The target is an HPt domain-containing protein from Candidatus Roizmanbacteria. Its site is a mostly helical surface where hydrophobic side chains lie beside polar and charged ones.

Target sequence: MTFDIKEYKQSYLDSARLLVNKMKKILLLGPSIEEIKTFHRLAHSLKSQALVMGFQYIGLTGRALEAIFKELLDKKGIIKIDAENIDIYKKALKSVENSLDKIEKNDEEADLTETIKELEEIAGVPVLSLLKLKV

The starting design is a 66-residue minibinder: MRRRRARRFFRLLRAIFRPFSSRAKGKDARRFEQILEELEEKGIPSFEEIVKYFDDFLDELLEEFE

The binder's third helix lays Phe47, Ile50 and Val51 against the patch around target Tyr8, Gln49 and Val52. Farther along, binder Asp55, Asp59 and Glu66 make polar contacts, while the first helix adds hydrophobic packing. All structures and effects on binding described here are computed predictions, not laboratory measurements. Each candidate is made from the running best, initially the starting design.

The first candidate is A15G+S46K+E66Q. Ala15 in the first helix has no steady target contact, loop residue Ser46 grazes target Tyr8, and the terminal Glu66 forms a salt bridge with target Arg63. The calculation shows no real preference, so the starting design stays. Gln66 hydrogen-bonds to Arg63 and rests on target Leu130, suggesting that a neutral amide can stand in for the acid.

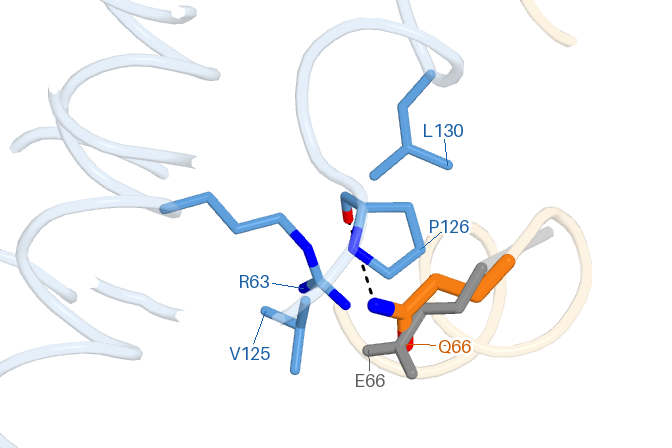
E66Q is shown near target Arg63 and Leu130, with the old side chain gray, the new one orange and target residues blue. These views use one predicted model apiece and draw its polar contacts as dashes; only those that persist from model to model count as bonds in the text.

R5L+R18K+E66Q pairs the same terminal edit with two in the first helix, where Arg5 lies against target Met1 and Phe3 and Arg18 has no lasting partner on the target. The candidate is neither favored nor disfavored. Leu5 only brushes those two residues, so that packing may matter little. Gln66 hydrogen-bonds to target Arg63 and the backbone of target Pro126.

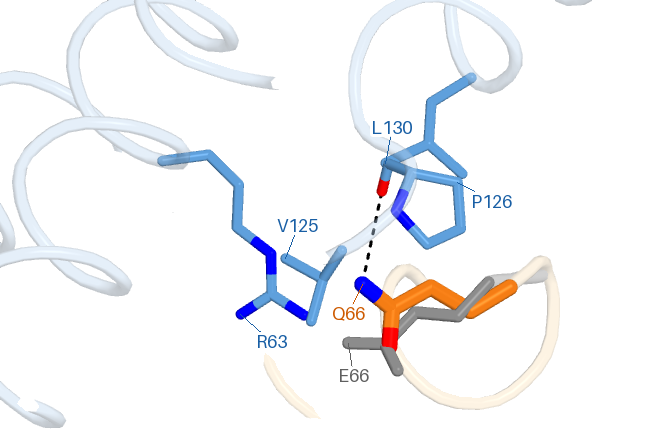
E66Q appears with target Arg63, Val125, Pro126 and Leu130.

R11N replaces a first-helix arginine that makes no steady contact with the target. The calculation rates it level with the running best. Asn11 also stays clear of the target, while binder Leu12 gains packing on target Ile5 and binder Arg5 leaves target Met1, shifts that may be minor or may cancel.

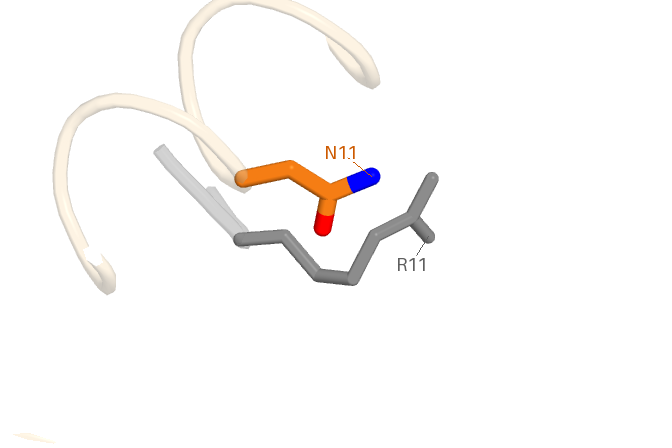
R11N is shown with no target residue near enough to draw.

R23K alters a first-helix residue that lightly touches target Ser129, Lys132 and Leu133. The result is essentially a tie. Lys23 settles against target Val135, and exchanging one long, positive side chain for another seems to change little.

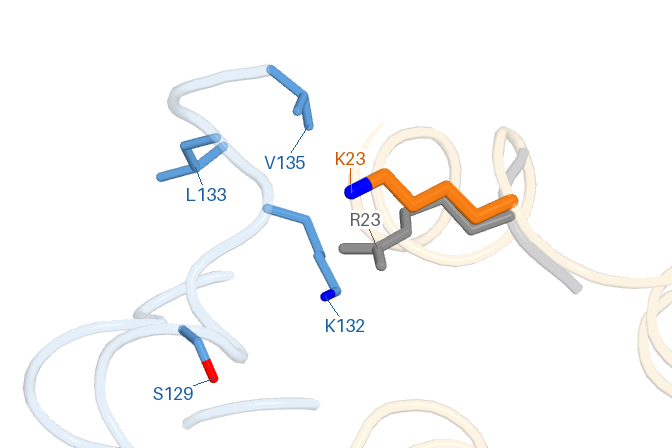
R23K is drawn beside target Ser129, Lys132, Leu133 and Val135.

In S46G+F47I+L58A, the edits reach Ser46, at the edge of target Tyr8; Phe47, nestled among target Tyr8, Ser11, Tyr12, Gln49 and Met53; and Leu58, against target Leu51. The calculation strongly disfavors the set and no longer places the binder with confidence. Isoleucine probably cannot fill the space of the aromatic ring, but the smaller Ala58 and flexible Gly46 could also contribute.

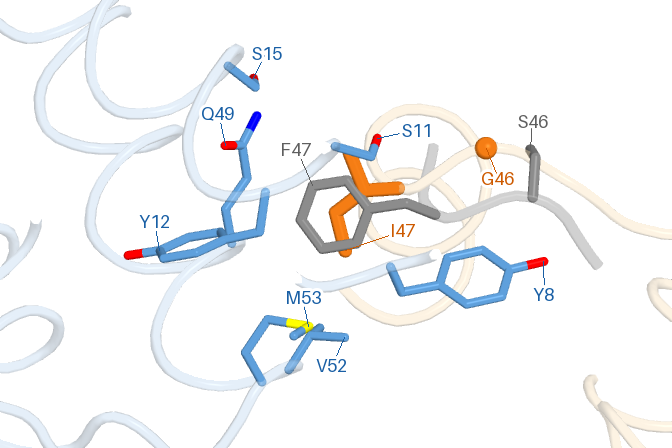
F47I and S46G are shown with target residues including Tyr8, Tyr12, Gln49 and Met53.

F9R+S46V+D59Y changes Ser46 again, along with first-helix Phe9, which contacts target Phe3 and Tyr8, and Asp59, which forms a salt bridge with target Lys47. This candidate is heavily disfavored, and no reliable binding geometry emerges. Putting a charge against aromatic rings and removing an ion pair are both plausible costs, though their shares cannot be separated.

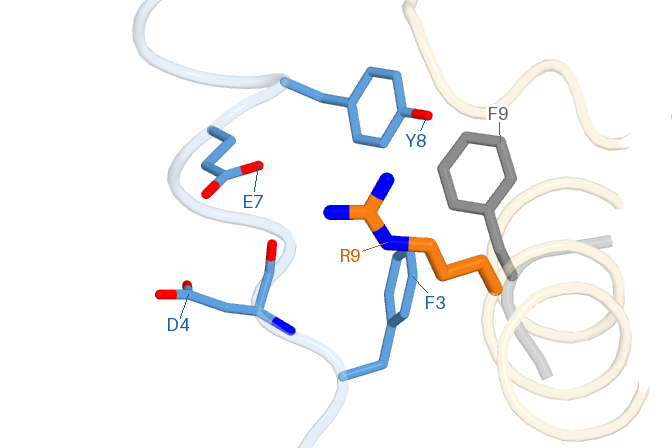
F9R is shown near target Phe3 and Tyr8, with the variant laid onto the earlier design's pose.

F47Y adds a hydroxyl to the ring that sits among target Tyr8, Ser11, Tyr12, Gln49 and Met53. It is disfavored by the calculation. Tyr47 keeps most of that packing and gains a hydrogen bond to Gln49, but loses Tyr8. Burying a hydroxyl means stripping water from it, and the new bond may not repay that cost.

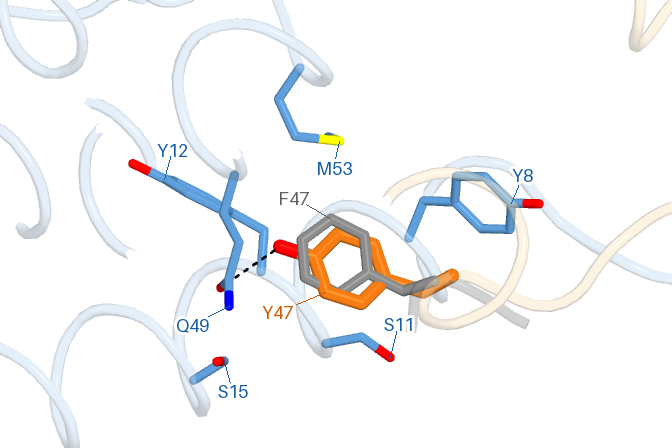
F47Y appears among target Tyr8, Ser11, Tyr12, Gln49 and Met53.

V51F enlarges a third-helix residue that lies against target Gln49 and Val52. The calculation disfavors it by a wide margin, leaving the binder's placement uncertain. The likely reason is crowding: where helices approach closely, a space that suits valine may not admit a phenyl ring.

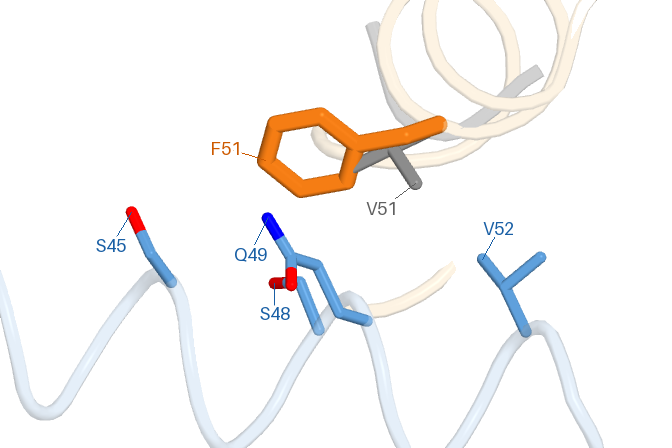
V51F is drawn with target Ser45, Ser48, Gln49 and Val52.

R23D+F47S+D59Q edits Arg23, which skims the target's C-terminal stretch; Phe47, in its pocket by target Tyr12; and Asp59, the partner of target Lys47. The combination is strongly disfavored. With no trustworthy pose, the new contacts are unknown. Serine offers little of the ring's hydrophobic surface and glutamine cannot form a salt bridge, so several losses may add up.

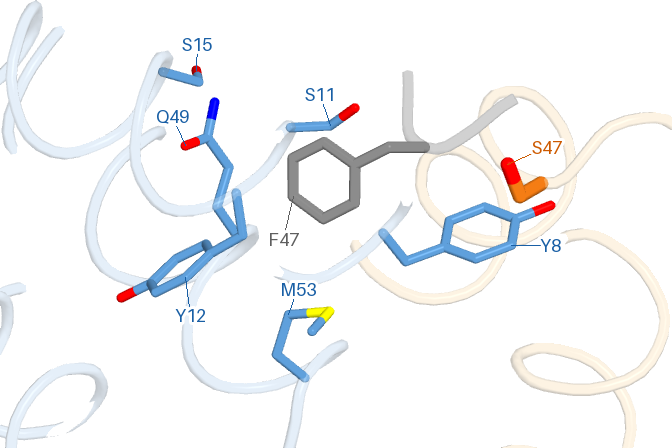
F47S is shown near target Tyr8, Tyr12 and Met53, with the variant superimposed on the earlier design's pose.

F54Y modifies a third-helix ring that only just reaches target Val52. The calculation sharply disfavors it and cannot settle on a confident complex. So slight a contact does not explain the result. Phe54 may help pack the binder's own core, where a hydroxyl could be poorly accommodated.

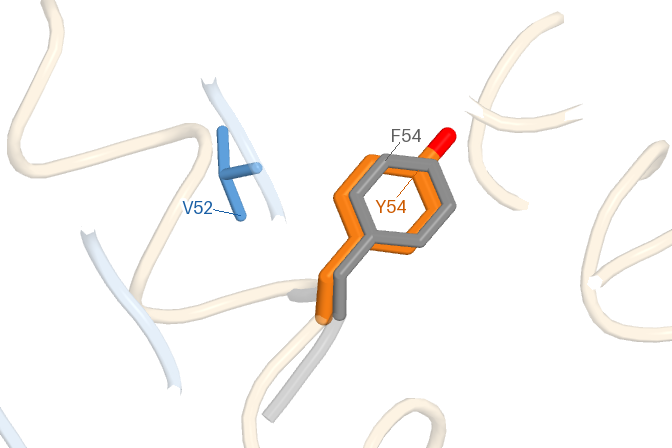
F54Y is shown beside target Val52.

F47V+L62I+F65Y changes three residues of the third helix: Phe47 in its pocket, Leu62 on target Leu51 and Arg63, and Phe65 on target Leu133. It is heavily disfavored, with no dependable placement of the binder. No edit is isolated, but every replacement of Phe47 so far accompanies a poorer result, consistent with a pocket that prefers a large, nonpolar ring.

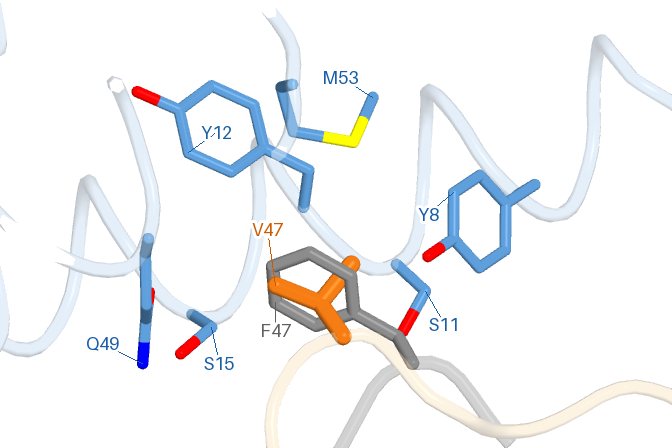
F47V appears with target residues including Tyr8, Tyr12, Gln49 and Met53.

R11N+A15G+R18K combines three first-helix edits at positions without steady target contacts. The calculation strongly favors this candidate, which becomes the running best with all three carried forward. The new residues still do not engage the target, although neighboring binder Ile16 gains packing on target Val52. Each edit has already appeared in a tied candidate, so they may act together to adjust how the helix sits. The contacts alone do not explain so large a gain.

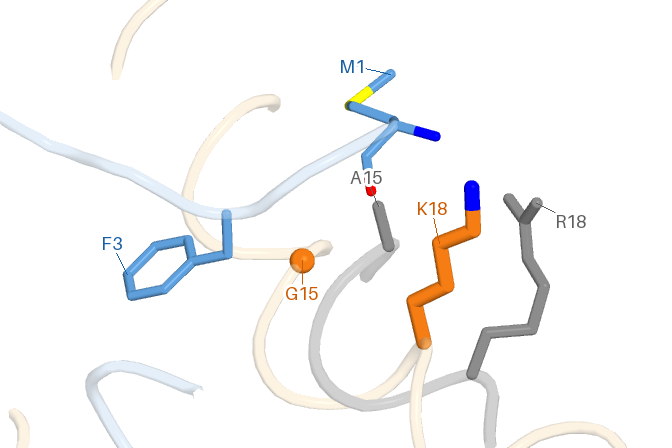
R18K and A15G are drawn with target Met1 and Phe3.

R2D+P19A+K25E reverses the charges of two loop residues that lack steady target contacts and replaces first-helix Pro19, which now grazes target Gln56. Against the new running best, it is strongly disfavored. Ala19 brushes target Lys134 instead, and binder Leu58 gains packing on target Leu51. Either the altered charge or the loss of proline's backbone constraint could be responsible.

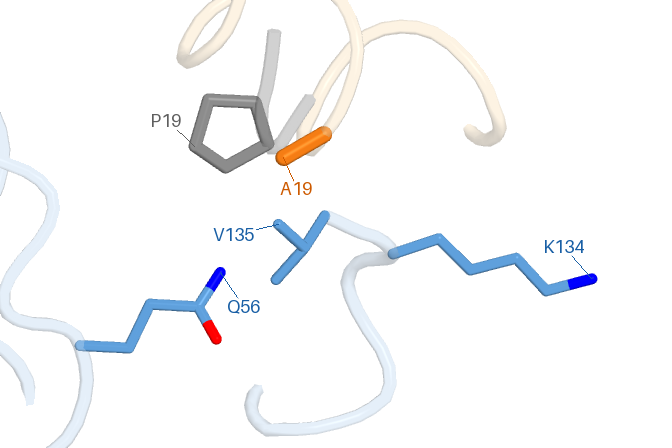
P19A is shown with target Gln56, Lys134 and Val135.

G26E puts a glutamate in the second helix, where the glycine has no regular contact with the target. The edit is favored by the calculation and joins the running best. Glu26 makes no steady target contact either, so the benefit may be internal, since glutamate generally supports a helix better than glycine does.

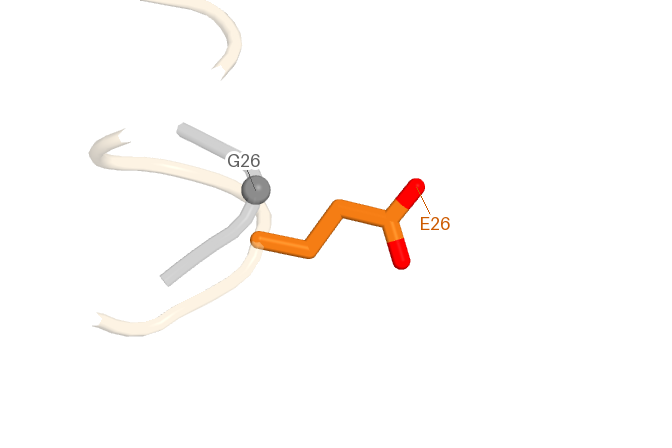
G26E is shown with no target residue within drawing range.

P19A is next tested alone, in a design where Pro19 rests against target Gln56. The calculation disfavors it by a large margin. Ala19 only skims target Gln56 and Lys132, and its neighbors rearrange. Binder Ile16 moves from target Val52 to Met53, binder Phe20 moves from target Leu131 to Gln56, and binder Arg23 loses its hydrogen bond to the backbone of target Leu130. Proline often bends a helix, and here it probably sets the shape that aligns these residues.

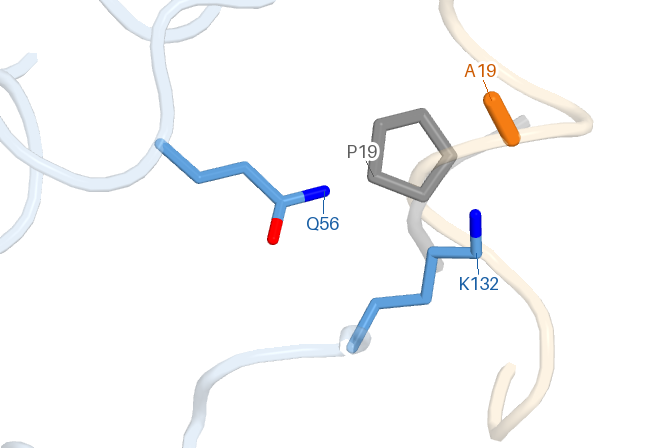
P19A appears beside target Gln56 and Lys132.

D28Q+I50V+E66Q edits second-helix Asp28, which has no steady target contact; Ile50, against target Tyr8 and Val52; and Glu66, paired with target Arg63 and resting on target Leu130. The calculation is about indifferent, and the edits are not kept. Val50 retains both contacts, while Gln66 hydrogen-bonds to Arg63 and stays on Leu130. These conservative exchanges apparently preserve the chemistry that matters.

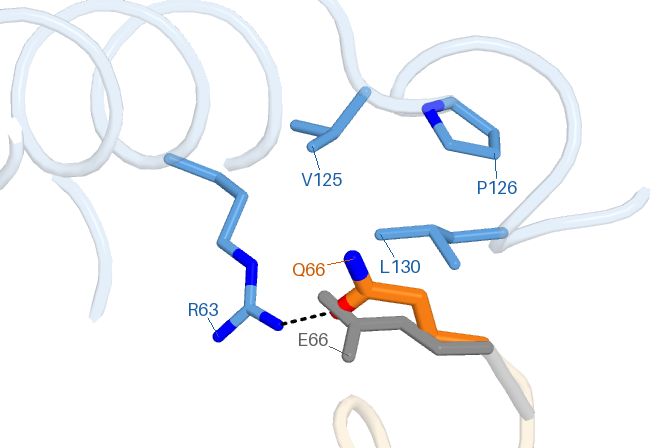
E66Q is drawn with target Arg63, Val125, Pro126 and Leu130.

P45L replaces the loop proline ahead of the third helix, whose backbone hydrogen-bonds to target Tyr8. This candidate is disfavored. The bond survives, and binder Ile44 and Val51 gain contacts with target Phe3 and Ser48 respectively, but binder Ile50 loses target Val52. A less rigid loop may seat the helix less well, despite the added contacts.

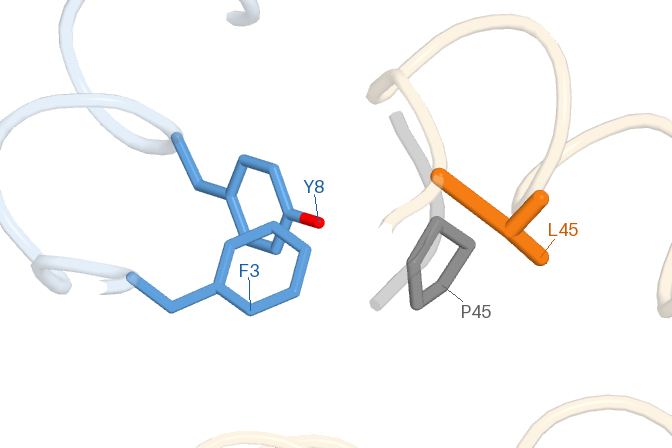
P45L is shown next to target Phe3 and Tyr8.

E66F substitutes an aromatic ring for the acid that pairs with target Arg63 and leans on target Leu130. The calculation strongly disfavors the change. Phe66 packs against target Arg63 and Pro126, but the salt bridge is gone. Binder Phe20 also loses target Leu131, and binder Arg23 loses its bonds to the backbone of target Ser129 and Leu130. Because candidates carrying Gln66 hold level, the position seems to need a polar partner for Arg63 more than a charge.

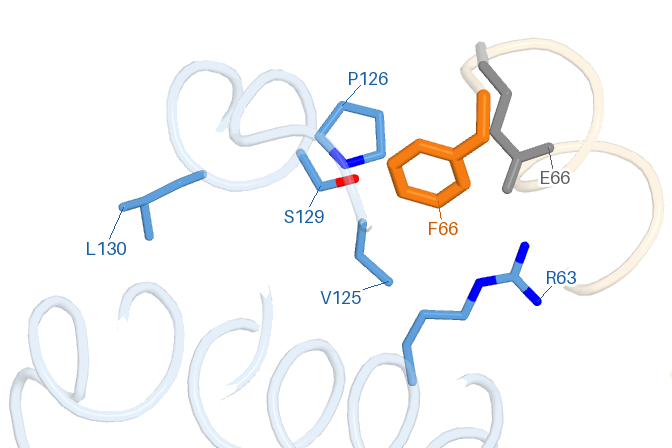
E66F appears with target Arg63, Pro126, Ser129 and Leu130.

The best design overall is R11N+A15G+R18K+G26E. It is strongly favored over the start and has a confidently predicted interface, although none of its edited residues steadily touches the target.

Final sequence: MRRRRARRFFNLLRGIFKPFSSRAKEKDARRFEQILEELEEKGIPSFEEIVKYFDDFLDELLEEFE

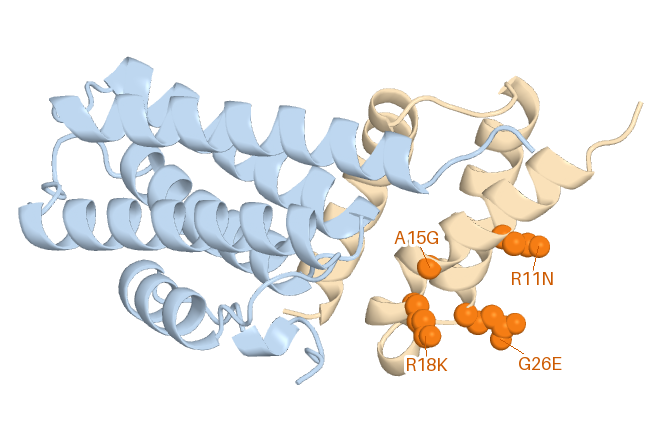
The whole final complex is shown with the target pale blue, the binder pale orange and the side chains that differ from the start as orange spheres.

The predictions favor a binder whose third helix carries the center of the interface. This means phenylalanine at 47 against target Ser11, Tyr12, Gln49 and Met53, isoleucine or valine at 50, and a compact valine at 51 beside target Val52. Polar contacts continue the row: binder Asp55 meets target His44 and Ser48, binder Asp59 meets target Lys47, and glutamate or glutamine at 66 meets target Arg63. Binder Phe9, Leu12, Ile16, Phe20, Leu62 and Phe65 add hydrophobic packing, though neither these nor the two aspartates are tested singly.

Shape appears to matter as well. The predictions favor keeping binder Pro19, Pro45 and Phe54, combining Asn11, Gly15 and Lys18, and placing glutamate at 26. They argue against a hydroxyl on the ring at 47 or 54, an aromatic ring at 51 or 66 and, on the evidence of combined edits, a smaller side chain at 47.